The surface this binder covers on acyl-CoA-binding protein from Dothideomycetes is made of helices and adjoining loops. The binder is a 123-residue nanobody (VHH). All structures and binding effects described here are computed predictions, with no laboratory measurement behind them.

Target: MTTSFQKAATDVKNLNSQPSNDELLELYGLYKIANGENIENADKPGMFDLKGKAKYNQWQKFVSEGVTKADAEKKYVELVGSLKQKYGFKG

Starting design: QVQLQESGGGLVQAGSSLRLACAATGSDFDTYEFGWYRQAPGKQRGMVAIILDADTAAYADSVKGRFTISRDNAKNTVYLQMNSLKPEDTATYYCHADIMFDFLLKVPKRDYWGQGTQVTVSS

Backbone model:
């Protein structure tokens, strides 16, 4: 886990406005991979847990695309940088 | 934060249809999962339908095939189309909003309820 990734994970909590649901799902999927979490060990969301299903599906999508831990860290930093420009940042 | 106002309830005969609407004001509509819940006298409030986006919804078994939840982001409104109504559907129907992703962001976790609209289905 890099210093740039750690800073991005802190900075994203201090955006001036909430990102879209699609942007939040991308952040989530990249965060899970960057932290080295194994989706094969994760509990699958229940039938009525629509938010959990959306998060799980985004994470699975990145895993299926072959996104590595290092790729996820880099993509996370890049995405947070773009969100700071789009939504504003104090911190 | 969001304020929710339900409408469209009433007294109808079994087999009839009603369409409930939930108007949302005061926040970013697109950041919420919405749902319809119902409570009959003496019972606990139960889930009827929930919707994340236009193509992602779930239903209680008792209403599948009869009820359809939808959302119109341009009008900040959630709908419940209720077809083939039965006396067992009689309840106060509540609109619910729940914020989707607050764990990774500095956004307070919040959920909100409307005041409810009465649906009464006579035999």
């Amino acid at each position: 886990m890099t210093t740039s990734f750690q800073k991005a994970a802190t900075d994203v909590k201090n955006l001036n406005s909430q990102p879209s649901n699609d942007e939040l799902l991308e952040l989530y999927g990249l965060y899970k991979i960057a932290n080295g979490e194994n989706i094969e060990n994760a509990d699958k969301p229940g039938m009525f847990d629509l938010k959990g299903k959306a998060k799980y599906n985004q994470w699975q999508k990145f895993v299926s695309e072959g996104v590595t831990k290092a790729d996820a860290e880099k993509k996370y930093v890049e995405l947070v940088g773009s969100l700071k420009q789009k939504y504003g940042f104090k911190g | 934060q969001v304020q929710l106002q339900e409408s469209g309830g009433g007294l109808v005969q079994a087999g009839s249809s009603l369409r409930l609407a939930c108007a949302a004001t005061g926040s970013d509509f697109d950041t919420y999962e919405f749902g319809w819940y119902r409570q009959a006298p003496g019972k606990q409030r139960g889930m009827v339908a929930i919707i994340l986006d236009a193509d992602t919804a779930a239903y209680a078994d008792s209403v599948k095939g009869r009820f359809t939840i939808s959302r119109d982001n341009a009008k900040n409104t959630v709908y419940l189309q209720m077809n083939s109504l039965k006396p067992e559907d009689t309840a106060t129907y509540y609109c619910h909003a729940d914020i989707m992703f607050d764990f990774l962001l500095k956004v307070p976790k919040r959920d909100y309820w409307g005041q409810g609209t009465q649906v009464t289905v006579s035999s």

The target's helices contribute A9, V12, K13, N21, L24, L25, L27, Y28, Y31, L50, K51, A54 and K55, and its loops add L15, Q18, P19, S20 and F48. Numbering runs sequentially along each chain, not by an antibody scheme. Every swap is in the binder, and each mutant is built on the best design so far. At first that is the starting design, which has no reliable modelled position on the target.

## Mutant 1

Problem: How should I50->W and Y59->L (CDR2) with L105->D (CDR3) rank against the starting design in predicted binding?

Solution: Below it. The swaps enlarge one side chain, remove an aromatic ring and add a charge. Neither design docks convincingly, so contacts cannot explain the drop.

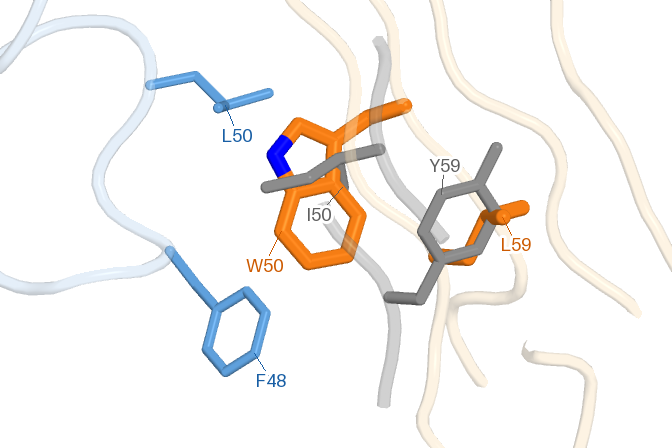
I50->W and Y59->L near target F48 and L50, with old side chains gray, new ones orange and target residues blue. In every panel, a dashed line is a polar contact in that particular model; the text follows the consensus of the predictions, so the two can differ.

## Mutant 2

Problem: Is the mutant with E33->V (CDR1) and L105->V (CDR3) predicted to bind less well than the starting design?

Solution: No, about as well. Valine removes an acid and shortens a hydrophobic side chain, but with both designs unplaced, the tie says little about either position. The starting design stays.

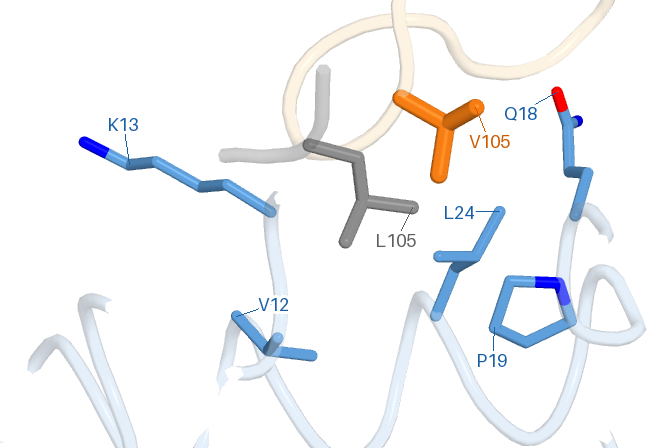
L105->V near target V12, P19 and L24.

## Mutant 3

Problem: D30->L (CDR1), A58->Y and Y59->W (CDR2), and K106->R (CDR3): keep or toss?

Solution: Toss; predicted binding worsens. The extra bulk and hydrophobic surface yield no dependable binding geometry, and the cause is unclear.

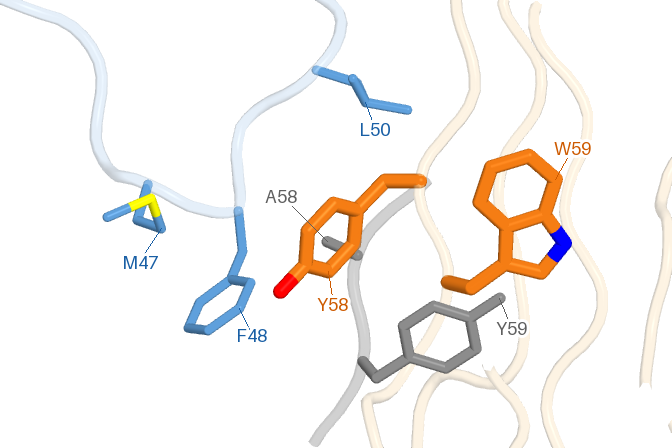
A58->Y and Y59->W near target M47, F48 and L50.

## Mutant 4

Problem: I need a binder predicted to be at least as good as the starting design. Does L52->K (CDR2) with I99->V (CDR3) clear that bar?

Solution: No, it falls short. One hydrophobic side chain becomes charged and another shrinks, but there is still no settled interface to interpret.

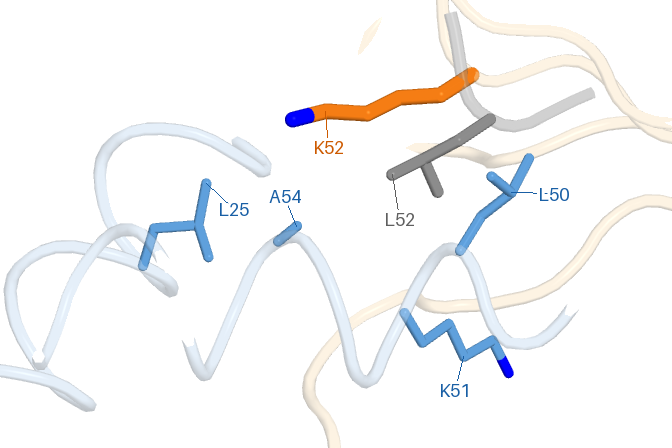
L52->K near target L50, K51 and A54.

## Mutant 5

Problem: Categorise T31->N (CDR1) with F101->Y and L104->I (CDR3): is the set predicted to enhance affinity, reduce it or leave it unchanged?

Solution: Affinity-enhancing in the model, and all three swaps carry forward. A defined interface appears. Binder N31 rests against target Q18, binder Y101 against target L24, and binder I104 against target V12 and L24. An aromatic ring and a branched aliphatic side chain plausibly suit this hydrophobic patch, though the old residues were similar and no single swap can be credited.

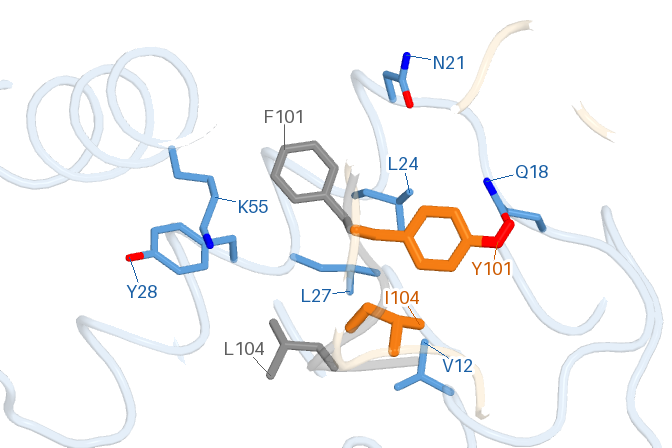
F101->Y and L104->I near target V12, L24 and Y28.

## Mutant 6

Problem: Is E33->I (CDR1) with D102->Q (CDR3) better, worse or the same in predicted binding, compared with mutant 5?

Solution: Far worse. The binder loses its defined position. Binder E33 lay against target K51, whereas binder D102 had no lasting contact. Removing an acid beside a lysine is the likelier cause, though the swaps are not separated.

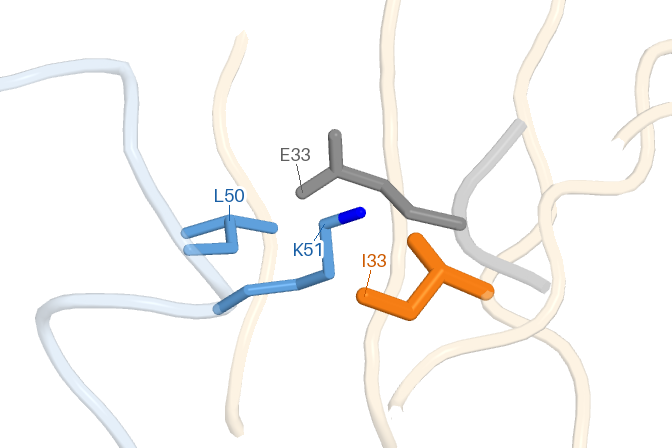
E33->I near target L50 and K51.

## Mutant 7

Problem: Where should D28->I (CDR1) with I99->L, D102->Q and F103->E (CDR3) rank against mutant 5 in predicted binding?

Solution: Far above it, and all four swaps are kept. Binder E103 trades phenylalanine's packing on target Y28 for a salt bridge with target K55. Binder positions 28 and 102, previously without stable contacts, both reach target Q18, I28 by packing and Q102 by a hydrogen bond. Binder L99 also lies against that glutamine, giving up the backbone hydrogen bond that I99 made to target K51.

Elsewhere, binder E33 forms a salt bridge with target K51, binder N31 hydrogen-bonds to the backbone of target P19, and binder I104 leaves target V12 and gains target Y28. Pairing both lysines with acids probably helps. D102->Q is tolerated here, which adds to the suspicion on E33->I in mutant 6.

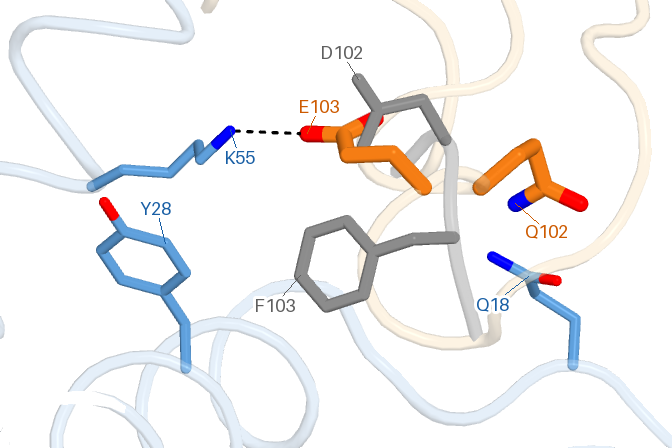
F103->E and D102->Q near target Q18, Y28 and K55.

## Mutant 8

Problem: Is the mutant with L52->I (CDR2) and V107->K (CDR3) expected to bind less well than mutant 7?

Solution: No, it is predicted to bind better, and it becomes the best design so far. Binder I52 keeps the leucine's contact with target L50 but lets go of target K51. Binder K107 packs against target K13, which valine only grazed. Despite their like charges, lysines can meet along their hydrocarbon stems. Binder N31 also gains a hydrogen bond to target N21.

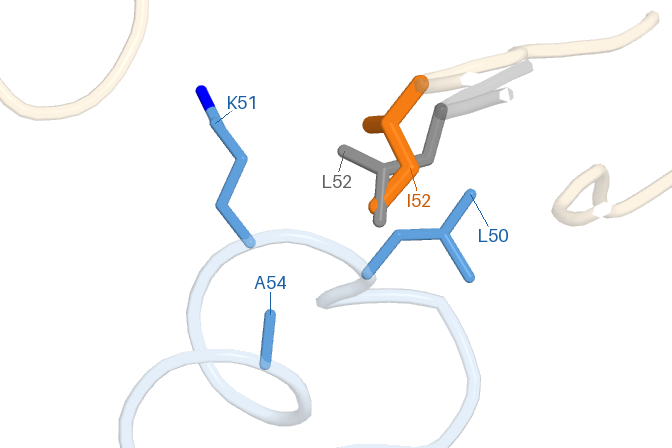
L52->I near target L50, K51 and A54.

## Mutant 9

Problem: I52->L (CDR2) with K106->A (CDR3): keep or toss?

Solution: Either, since predicted binding hardly moves; mutant 8 stays. Binder L52 regains target K51. Binder A106 still touches target K13 but no longer reaches target A9, and the bond from binder N31 to target N21 disappears. Unless the swaps offset each other, both are tolerated, hinting that K107 mattered more than I52 in mutant 8.

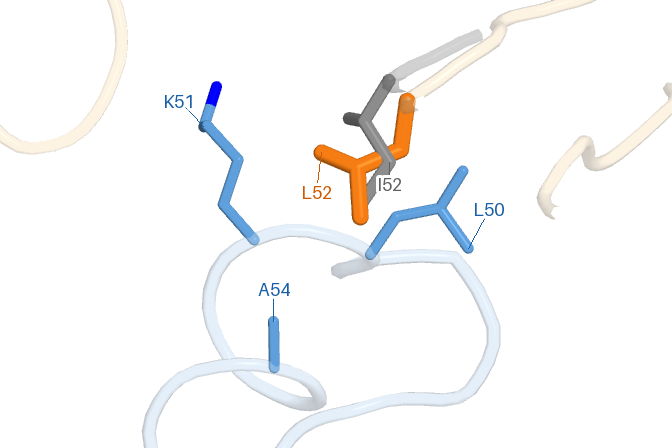
I52->L near target L50, K51 and A54.

## Mutant 10

Problem: Does I50->Y (CDR2) with K106->L (CDR3) clear the bar set by mutant 8 in predicted binding?

Solution: No, it falls short. Binder Y50 stays on target L50 and adds a hydrogen bond to the backbone of target F48, but binder M47 and A58 both lose their packing on that phenylalanine. Binder L106 only brushes target A9 and K13. The new bond may not repay the hydrophobic contact that is lost.

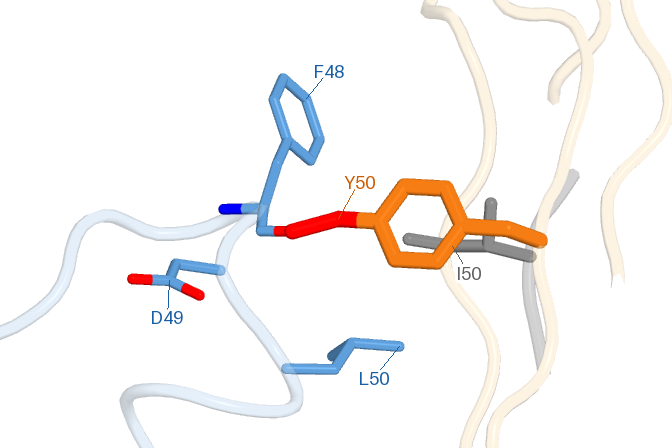
I50->Y near target F48, D49 and L50.

## Mutant 11

Problem: Categorise I50->V (CDR2) with Y101->M and K106->W (CDR3) by predicted effect on affinity.

Solution: Affinity-reducing, so mutant 8 stays. Binder V50 still meets target L50. Binder M101 keeps the tyrosine's contacts with target N21, L24, L25 and K55, but loses both the packing and the backbone hydrogen bond at target K51. Binder W106 leaves target A9 and K13 for target Y31. A flexible methionine may fill this site less well than a flat ring, though the other swaps could contribute.

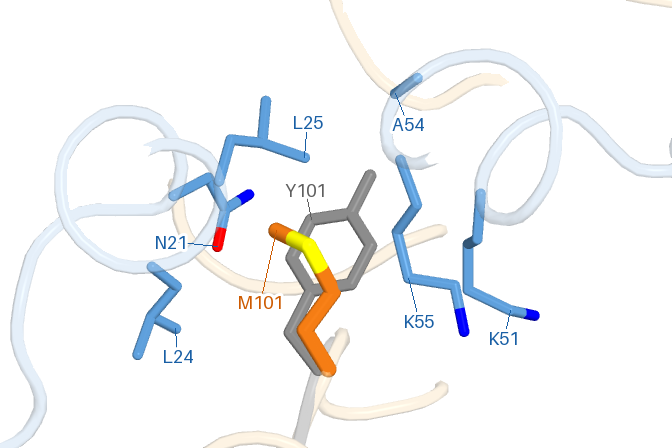
Y101->M near target N21, L24, L25, K51 and K55.

## Mutant 12

Problem: Is I28->D (CDR1) with M100->L, Q102->D and E103->W (CDR3) predicted to be better than mutant 8, worse or the same?

Solution: Far worse, with no reliable docking left. Binder I28 and Q102 had held target Q18, binder M100 lay on target K51, and binder E103 paired with target K55. Tryptophan cannot replace that charge pair, and short aspartates may serve the glutamine poorly. The blame cannot be divided.

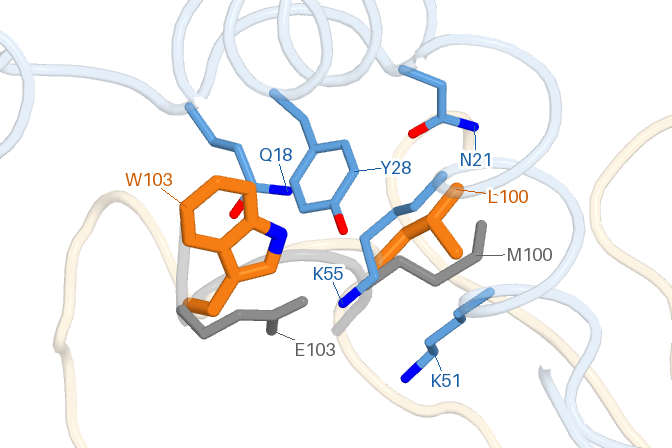
M100->L and E103->W near target Y28, K51 and K55.

## Mutant 13

Problem: How should Y101->F with L105->E (both CDR3) rank against mutant 8 in predicted binding?

Solution: Below it. Binder F101 keeps the ring's packing but, lacking a hydroxyl, loses the hydrogen bond to the backbone of target K51. At binder position 105, leucine lay on target V12 and L24, while glutamate lies on target P19 and L24. Binder N31 also loses its bond to target N21. Placing a charge against hydrophobic residues is a plausible cost.

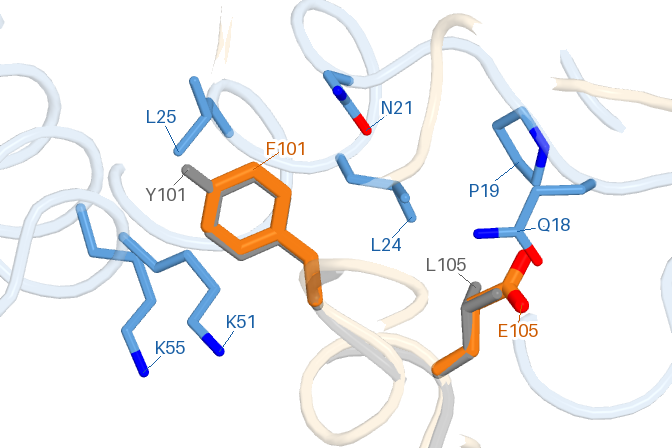
Y101->F and L105->E near target P19, L24 and K51.

## Mutant 14

Problem: Is the mutant with D30->N (CDR1), I52->R and Y59->K (CDR2), and L105->P (CDR3) predicted to bind less well than mutant 8?

Solution: Yes, far less well, although contacts explain little of it. Binder N30 and K59 still skim target N21 and F48, respectively. Binder R52 stays on target L50, and binder P105 on target V12 and L24. Only the bond from binder N31 to target N21 goes. Proline may strain the loop, and added positive charge may be unwelcome near the target's lysines.

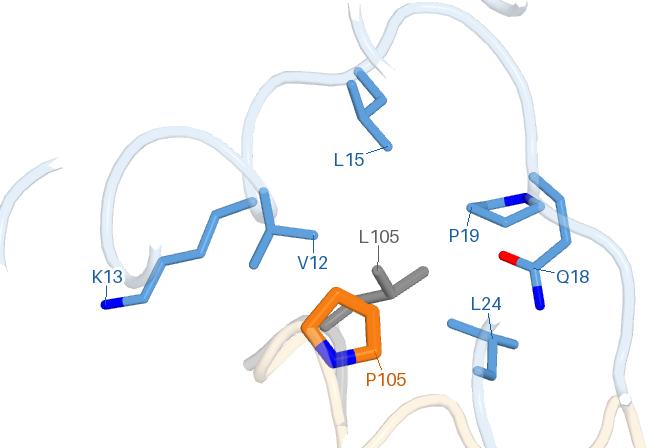
L105->P near target V12, P19 and L24.

## Mutant 15

Problem: I50->K and T56->I (CDR2) with I104->L and L105->Y (CDR3): keep or toss?

Solution: Toss; predicted binding worsens sharply. Binder K50 leaves target L50 to pack on target F48 and hydrogen-bond to its backbone, while binder I56 loosens threonine's hold on target L50. Binder L104 keeps target L24 and Y28 but loses L27. Binder Y105 moves from target V12 and L24 to Q18 and P19, perhaps because it is too large. Binder I28, N31 and A58 lose contacts too, suggesting a poorer fit across the site.

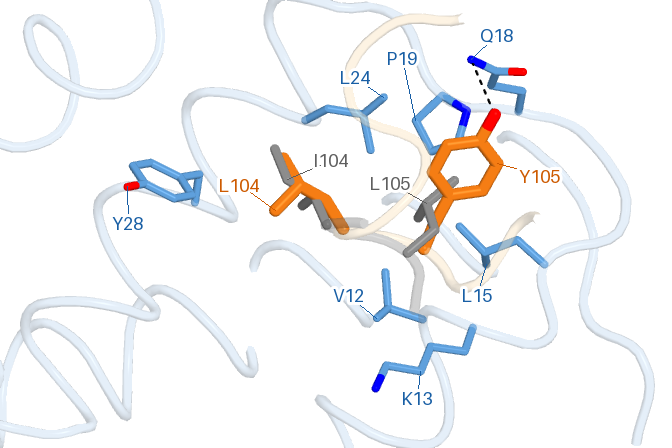
L105->Y and I104->L near target V12, Q18, P19, L24 and Y28.

## Mutant 16

Problem: Is I28->F and E33->D (CDR1) with A58->P (CDR2) and L99->Q (CDR3) expected to at least match mutant 8?

Solution: No, it falls far short. Binder F28 loses target Q18. Binder D33 keeps the salt bridge to target K51 but not the packing. Binder P58 loses target F48 and L50, and binder M47, I50 and I52 come away from that loop and helix as well. New hydrogen bonds, from binder Q99 and the M100 backbone to target Q18 and from binder K107 to the backbone of target K13, apparently cannot compensate. Proline may be distorting CDR2.

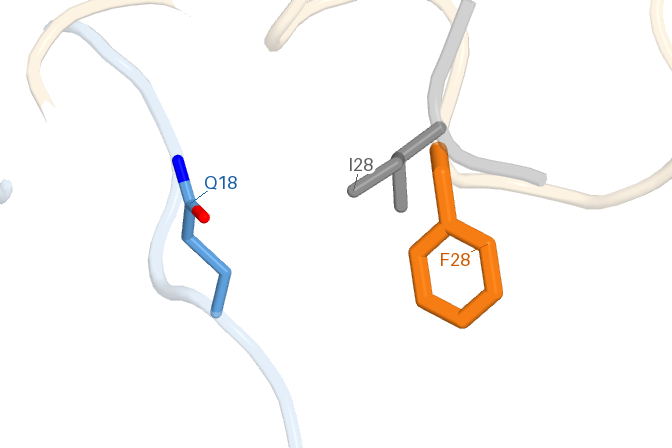
I28->F near target Q18.

## Mutant 17

Problem: Categorise T56->K and A57->G (CDR2) with L105->T (CDR3) by expected effect on affinity.

Solution: Affinity-reducing, and the swaps are dropped. Binder K56 and A58 lose their packing on target L50, which binder G57, like the alanine before it, hardly reaches. Binder T105 only grazes target V12, K13, P19 and L24, probably being too small and polar to replace leucine. Target Q18 gains a hydrogen bond from the binder's M100 backbone but loses binder I28 and Q102.

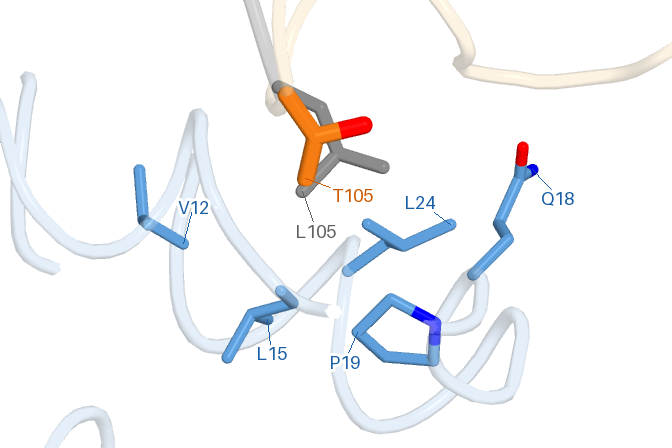
L105->T near target V12, P19 and L24.

## Mutant 18

Problem: Is N31->S (CDR1) with Y101->F (CDR3) better, worse or the same as mutant 8 in predicted binding?

Solution: About the same, so mutant 8 stays. Binder S31 loses asparagine's hydrogen bonds to target N21 and the P19 backbone. Binder F101 keeps its packing without the bond to target K51. Meanwhile binder L99 and the M100 backbone engage target Q18, and binder I104 reaches target K55. The lost bonds seem dispensable or replaceable, which points to L105->E as the likelier cost in mutant 13.

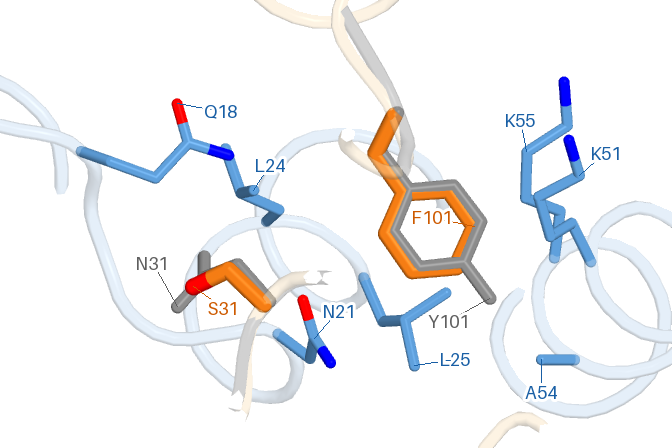
Y101->F and N31->S near target Q18, N21, L24 and K51.

## What the target wants

The best design overall is mutant 8, which combines the swaps of mutants 5, 7 and 8. It has a confidently modelled interface and is predicted to bind far better than the starting design.

Final design: QVQLQESGGGLVQAGSSLRLACAATGSIFDNYEFGWYRQAPGKQRGMVAIIIDADTAAYADSVKGRFTISRDNAKNTVYLQMNSLKPEDTATYYCHADLMYQEILKKPKRDYWGQGTQVTVSS

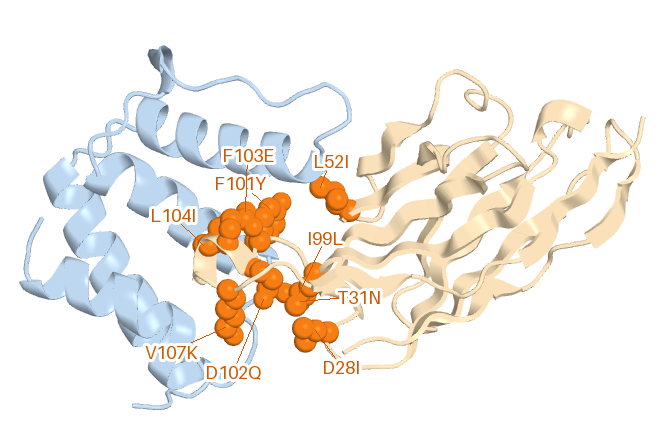
The whole final complex, with the target pale blue, the binder pale orange and side chains that differ from the start as orange spheres.

Because swaps always come in groups, these preferences are inferences. The predictions favor acids facing the target's lysines: binder E33 and D98 at target K51, and binder E103 at target K55. They favor an aromatic ring at binder 101, tyrosine or phenylalanine, lying across target N21, L24, L25, K51 and K55. Beside it, aliphatic binder I104 and L105 cover target V12, L24, L27 and Y28.

Target F48 and L50 appear to want close packing from modestly sized side chains, supplied by framework M47 and by the binder's I50, T56, A58 and isoleucine or leucine at 52. At the edges, the predictions favor binder I28 and Q102 on target Q18, and binder K107 on target K13. Serine at binder 31 and alanine at 106 seem tolerated.

The predictions argue against removing the acids at binder 33 and 103, putting charged, polar, bulky or proline residues at 105, and adding large rings, positive charges or proline to CDR2. Extra hydrogen bonds do not appear to make up for lost hydrophobic packing.